The binder covered a surface of short strands and flanking loops on an AMIN domain-containing protein from Cyanobacteriota, where threonines and a tyrosine lay near aspartates and hydrophobic side chains. All structures here were predicted, and every effect on binding was a judgement computed from the modelled interface, not a measurement.

Target sequence: MLKPFGFGILATLVTVSSVMTPAAAQNPPKPTVTPAPEAQFIPRARVELKGDRVNIMLVNKTNAAISYQAVGDTQVRTLPGRGTVMLQGLRVPTTLTLDRQDSGLLQVTPKQSQKAPGTIEVTLETNTDLGTDSPTMRVEENGSIFLY

Starting binder, a 73-residue minibinder with three helices: QEFEFKSIEEFEKYLEKNYPKKLFKNYLKSFKILFSLYEKSKKGEIKIDEKFNKRLLRKRYRRILKRVKKYNQ

Structure prediction before any mutation:
Amino acid sequence: MLKPFGFGILATLVTVSSVMTPAAAQNPPKPTVTPAPEAQFIPRARVELKGDRVNIMLVNKTNAAISYQAVGDTQVRTLPGRGTVMLQGLRVPTTLTLDRQDSGLLQVTPKQSQKAPGTIEVTLETNTDLGTDSPTMRVEENGSIFLY
Amino acid sequence: QEFEFKSIEEFEKYLEKNYPKKLFKNYLKSFKILFSLYEKSKKGEIKIDEKFNKRLLRKRYRRILKRVKKYNQ
Repeated sequence: MLKPFGFGILATLVTVSSVMTPAAAQNPPKPTVTPAPEAQFIPRARVELKGDRVNIMLVNKTNAAISYQAVGDTQVRTLPGRGTVMLQGLRVPTTLTLDRQDSGLLQVTPKQSQKAPGTIEVTLETNTDLGTDSPTMRVEENGSIFLY
Repeated sequence: QEFEFKSIEEFEKYLEKNYPKKLFKNYLKSFKILFSLYEKSKKGEIKIDEKFNKRLLRKRYRRILKRVKKYNQ
């Protein structure tokens, strides 16, 4: 099997033939779960938190269905095209992953909700620029919001 | 193109040596997060949809490759 596990999968995707075998006996360095933000990463937005929890409202402005997952809090779910969903009570820090099911690019725009304290309104739009396609959102304990 | 990478760290060093960081840094960061989630799932520490996670990993990797190939054109 794949050990390096995800790398075995990726090596299949990267190279036509040569793939790293899963390193059960040749363990790679332990992967860092989430590296600390480097100086070159600037928060895209901020939210005023209520305690250690945040709400996230996803507003899908595309016609495409979007798969999403709040890591550790939800299973993967589907947001229909033009749909809206509220994720309530997520403990920070939290990571939200997003993927258009049609494999298109996604423009993610978070902002503090004007209607609900402790809530991020996240607008999801079509995107044609690979340089701005950043469909992973992290909300830190201090309310800083990063896109990856 | 034929790349052999045994670890994320080796891939990152290759990219840093050969390309400007702005071409890959956000995708590589996202990739490392997704990879760590997969590792935790395999250890039983969290539950994730592994098919979804693998698809996202593949997508991020392919986008890094597209950007670096375009740089060389």

Each trial applied one or two swaps to the current lead, the best binder up to that point, and was compared with it.

Trial 1, K22→E with R67→Y, was predicted to strengthen binding. Position 22 in helix 2 had no stable contact either way. In helix 3, R67 had only grazed target L130 and G131, whereas tyrosine rested against L130. A ring meeting a leucine was the likelier explanation, though neither swap was tested alone. Both were kept.

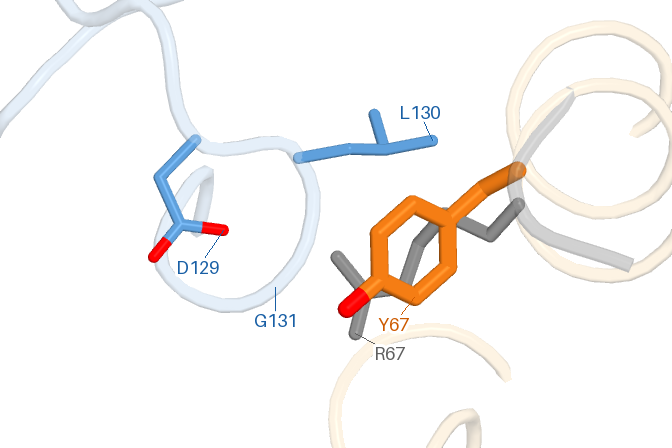
R67→Y near target D129, L130 and G131, with the old side chain gray, the new one orange and target residues blue. Dashes in these pictures mark polar contacts in a single prediction; only those that persist from model to model count as bonds in the text.

Trial 2 combined K17→E and R60→P, and predicted binding was much weaker. K17 in helix 1 had no lasting partner, while R60 in helix 3 had lain against target P135. The variant could not be placed reliably, perhaps because proline disrupted the helix.

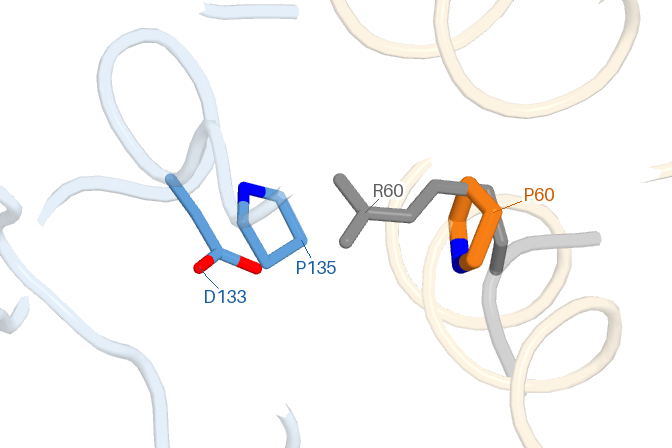
R60→P overlaid on the earlier pose, beside target D133 and P135.

In trial 3, I33→F gave stronger predicted binding. Isoleucine at this helix 2 position had reached only target Y148, while phenylalanine also covered target T95 and T136. The broad ring probably fitted these strands well enough to outweigh lost contacts with target V71 and G72. F33 joined the current lead.

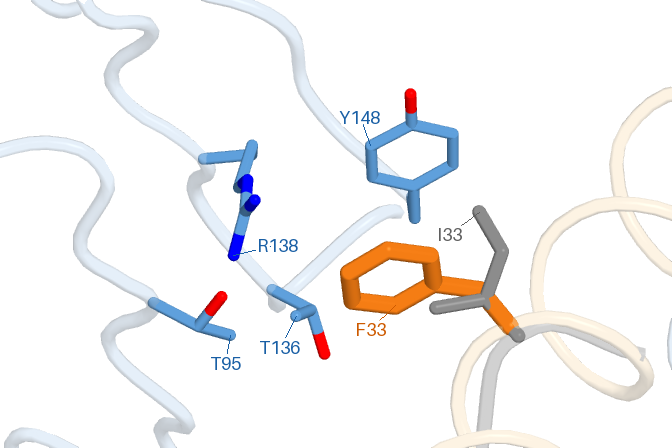
I33→F with target T95, T136, R138 and Y148.

Trial 4, E9→S with N26→E, was predicted to weaken binding. Position 9 in helix 1 stayed out of contact, and the previously free position 26 in helix 2 merely brushed target A39 and G131. These contacts did not explain the loss.

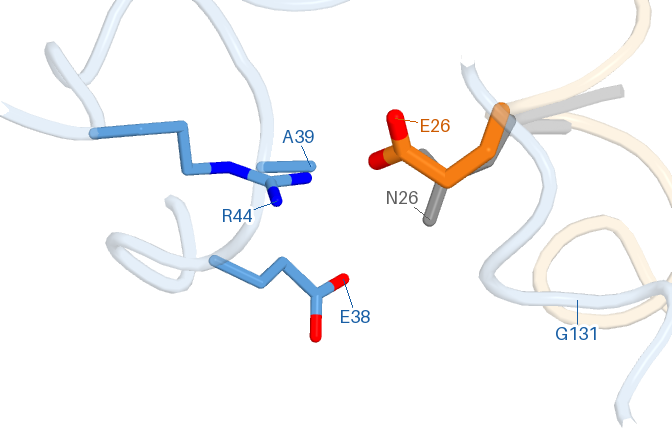
N26→E with target E38, A39, R44 and G131.

Trial 5 paired N26→Y with the reversal F33→I, and predicted binding weakened. Y26 gained a footing on target A36, P37, E38, Q40 and F41, but I33 gave up target T95 and T136. The new loop contacts apparently could not replace the ring on the strands.

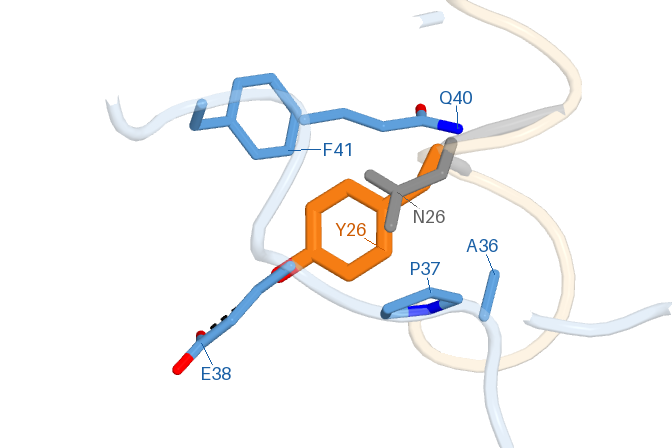
N26→Y with target A36, P37, E38, Q40 and F41.

F33→L, in trial 6, was predicted to weaken binding. Like isoleucine, leucine held target Y148 but missed T95 and T136, suggesting that the site needed the ring's reach as well as a hydrophobic side chain.

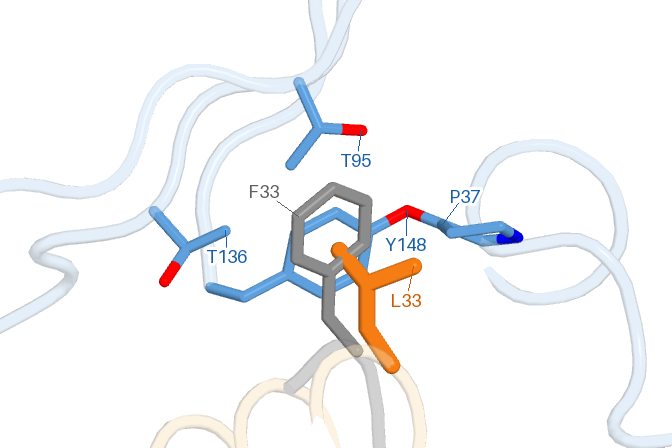
F33→L with target P37, T95, T136 and Y148.

Trial 7, K6→L with R55→V, left predicted binding about the same. Position 6, in the binder's opening loop, traded a glancing contact with target I9 for equally faint ones with target V16 and M20. Position 55 in helix 3 lost its salt bridge to target D99, which seemed dispensable here.

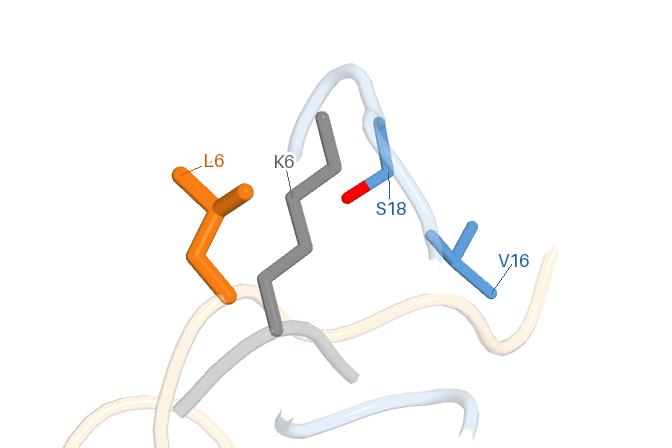
K6→L with target V16 and S18.

With K59→R and R63→Y in trial 8, predicted binding was weaker. In helix 3, R59 kept the salt bridge to target D99 and added one to target D133. Y63 lay against target L105 and L130 but lost arginine's bridge to D133 and its hydrogen bonds to the target backbone at S103 and G104. Binder Y27 also lost its bond to target L130, so the cause remained uncertain.

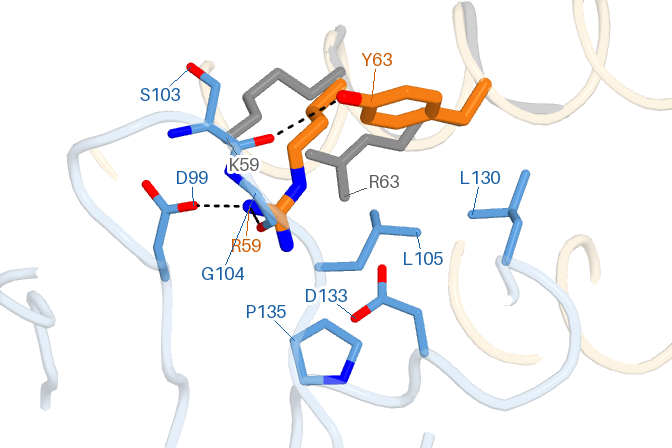
K59→R and R63→Y with target D99, S103, G104, L105, L130 and D133.

Trial 9, F33→W, was predicted to weaken binding greatly. Tryptophan met target T95, T136 and Y148 just as phenylalanine had, but the binder shifted, parting its K29 from target Y148 and its Y27 from target D133. The larger ring may have been too bulky to let helix 2 settle.

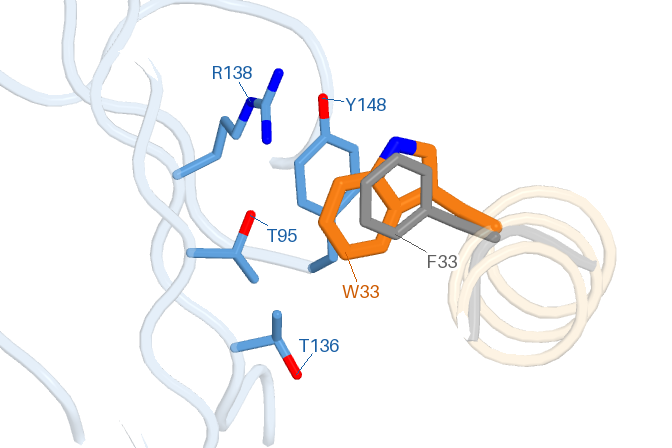
F33→W with target T95, T136, R138 and Y148.

Trial 10 introduced E22→L and S30→L, and predicted binding became far weaker. E22 had been free of the target, and S30 in helix 2 had just skimmed target Y148. No dependable pose emerged, possibly because leucine lacked room where serine had fitted.

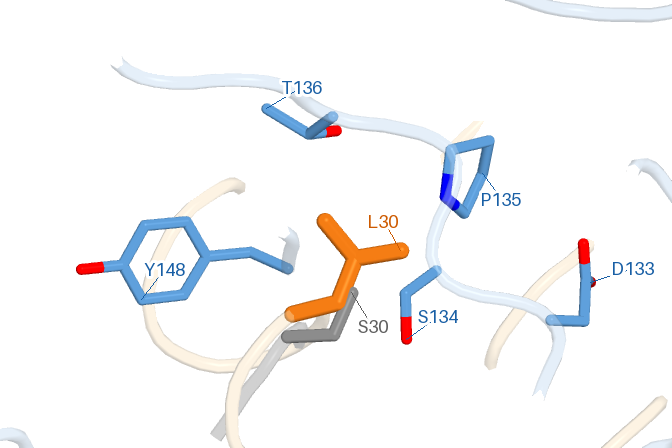
S30→L overlaid on the earlier pose, beside target D133, S134, P135, T136 and Y148.

In trial 11, Y27→Q and R60→K made predicted binding much stronger. Y27 in helix 2 had hydrogen-bonded to the backbone of target L130; glutamine bonded instead to that of G131 and D133. K60 exchanged arginine's contact with target P135 for a salt bridge and a backbone hydrogen bond to D133. An amide and an amine plausibly suited this acidic loop and its exposed backbone. Both were carried forward, their separate shares unknown.

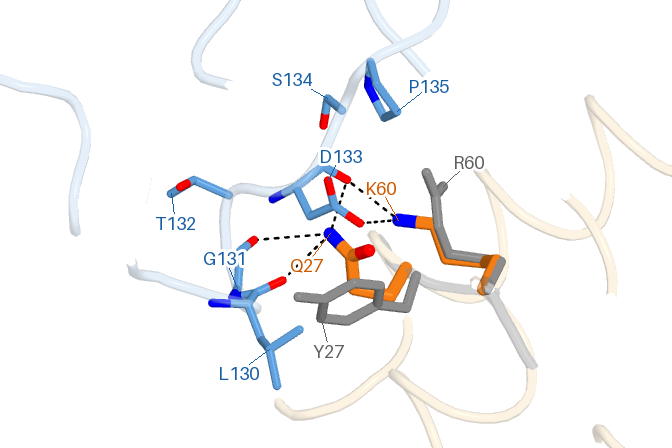
Y27→Q and R60→K with the target loop from L130 to P135.

Trial 12, Q27→Y with K66→S, was predicted to weaken binding sharply. Tyrosine kept a backbone bond to target G131 but lost the one to D133. Position 66 in helix 3 had no stable contact before or after, which pointed to the loss of glutamine as the cause without proving it.

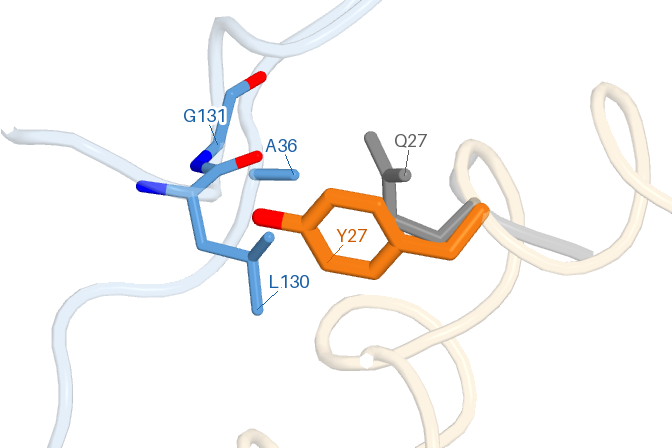
Q27→Y with target A36, L130 and G131.

After E4→H and Y67→F in trial 13, predicted binding was essentially unchanged. Position 4 in the opening loop stayed unengaged. Phenylalanine leaned on target L130 as tyrosine had, suggesting that the hydroxyl mattered little. The current lead kept E4 and Y67.

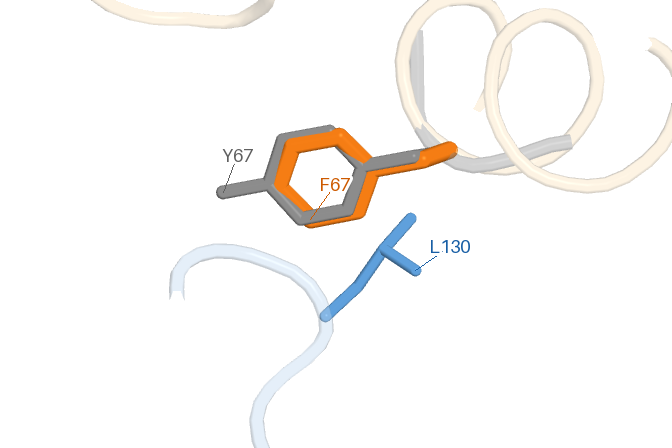
Y67→F with target L130.

Trial 14, F5→I, made no appreciable difference to predicted binding. Neither side chain at this loop position engaged the target consistently, and the swap was not kept.

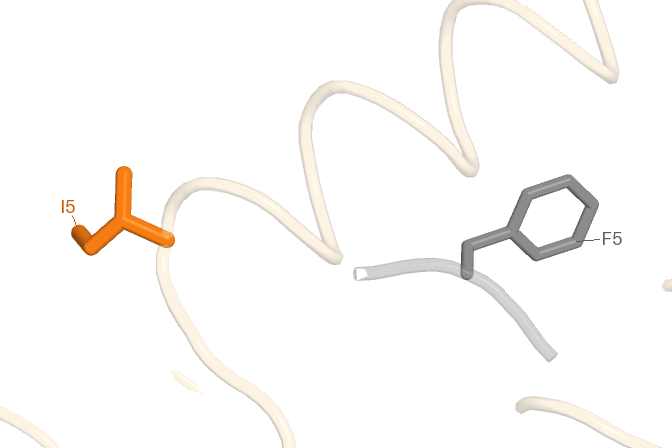
F5→I, with no target residue near enough to be drawn.

With R63→L in trial 15, predicted binding held level. Leucine retained contact with target L105 but lost the bridge to target D133 and the backbone bonds to S103 and G104. Either these added little, or new contacts elsewhere, including binder F52 against target Y68 and T97, compensated. R63 stayed in the current lead.

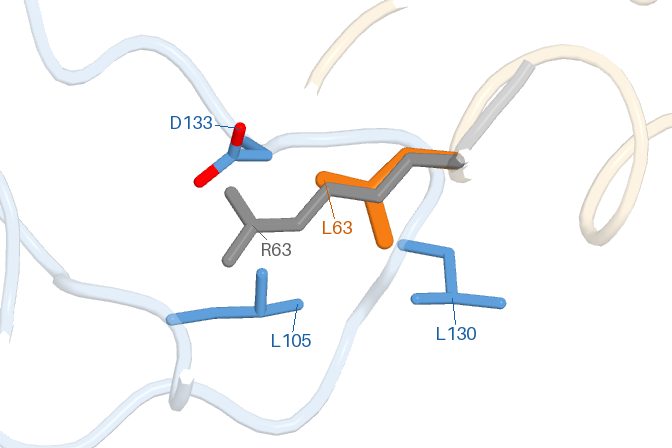
R63→L with target L105, L130 and D133.

Trial 16, K29→R with R55→K, was predicted to strengthen binding. Position 29 in helix 2 moved from target Q40 to target F41 and Y148, whose rings may have suited arginine's flat, charged end. R55 had by then lost its contact, and K55 restored the bridge to target D99. The binder also adopted a different pose, so neither swap could be credited alone. Both were kept.

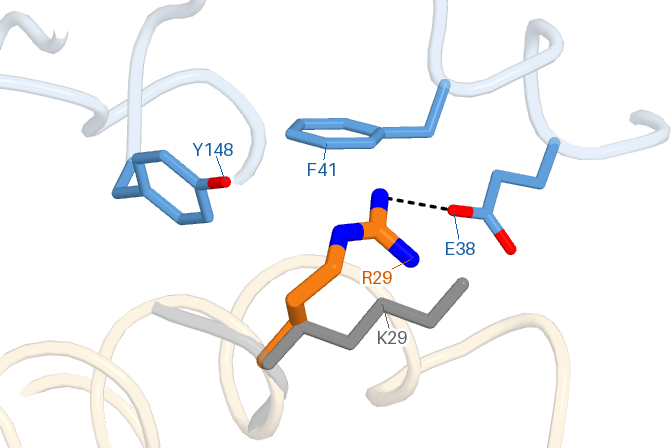
K29→R with target E38, F41 and Y148.

In trial 17, E4→Y gave far weaker predicted binding. E4 had lightly touched target S18, V19 and M20, and the variant had no trustworthy placement. Such faint contacts did not account for so large a loss.

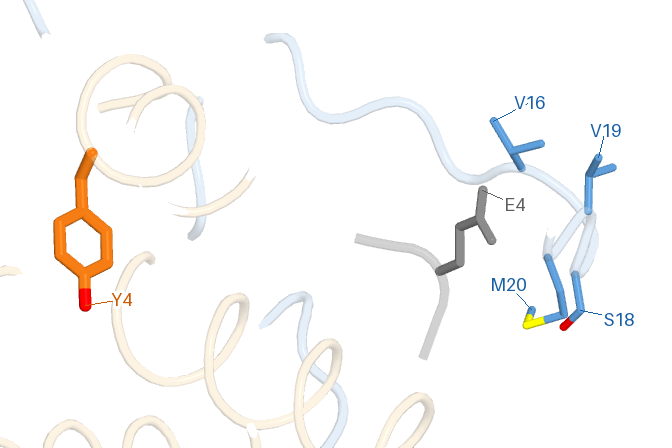
E4→Y overlaid on the earlier pose, beside target V16, S18, V19 and M20.

The best design came from trial 16 and carried K22→E, Y27→Q, K29→R, I33→F, R55→K, R60→K and R67→Y. Its interface was modelled with confidence, and its predicted binding was much stronger than that of the starting binder.

Final sequence: QEFEFKSIEEFEKYLEKNYPKELFKNQLRSFKFLFSLYEKSKKGEIKIDEKFNKKLLRKKYRRILKYVKKYNQ

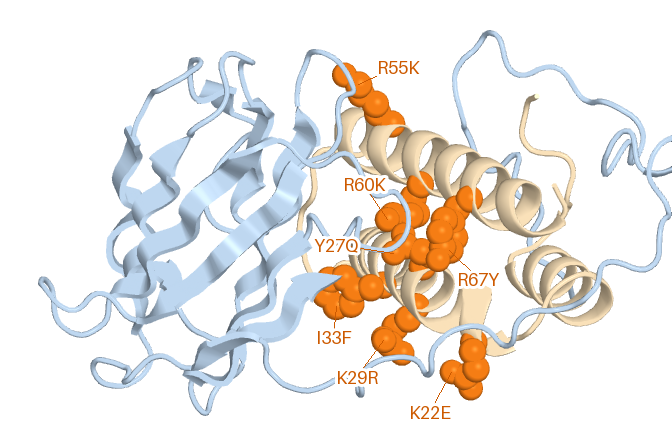
The final complex, with the target pale blue, the binder pale orange and side chains that differ from the start as orange spheres.

The predictions favored a binder that engaged this target mainly through helices 2 and 3. The clearest preference was phenylalanine at 33, spanning target T95, T136 and Y148. At the target loop from L130 to D133, they favored glutamine at 27 and lysine at 60 for polar contacts, plus an aromatic ring at 67. They also favored arginine at 29 against target F41 and Y148, with lysine at 55 joining binder F52, L56 and K59 around target D99. Apart from position 33, these preferences rested on paired swaps.

The predictions argued against isoleucine, leucine or tryptophan at 33 and tyrosine at 4. Less certainly, because other swaps came with them, they disfavored tyrosine at 27, leucine at 30, glutamate at 26, proline at 60, and arginine at 59 combined with tyrosine at 63.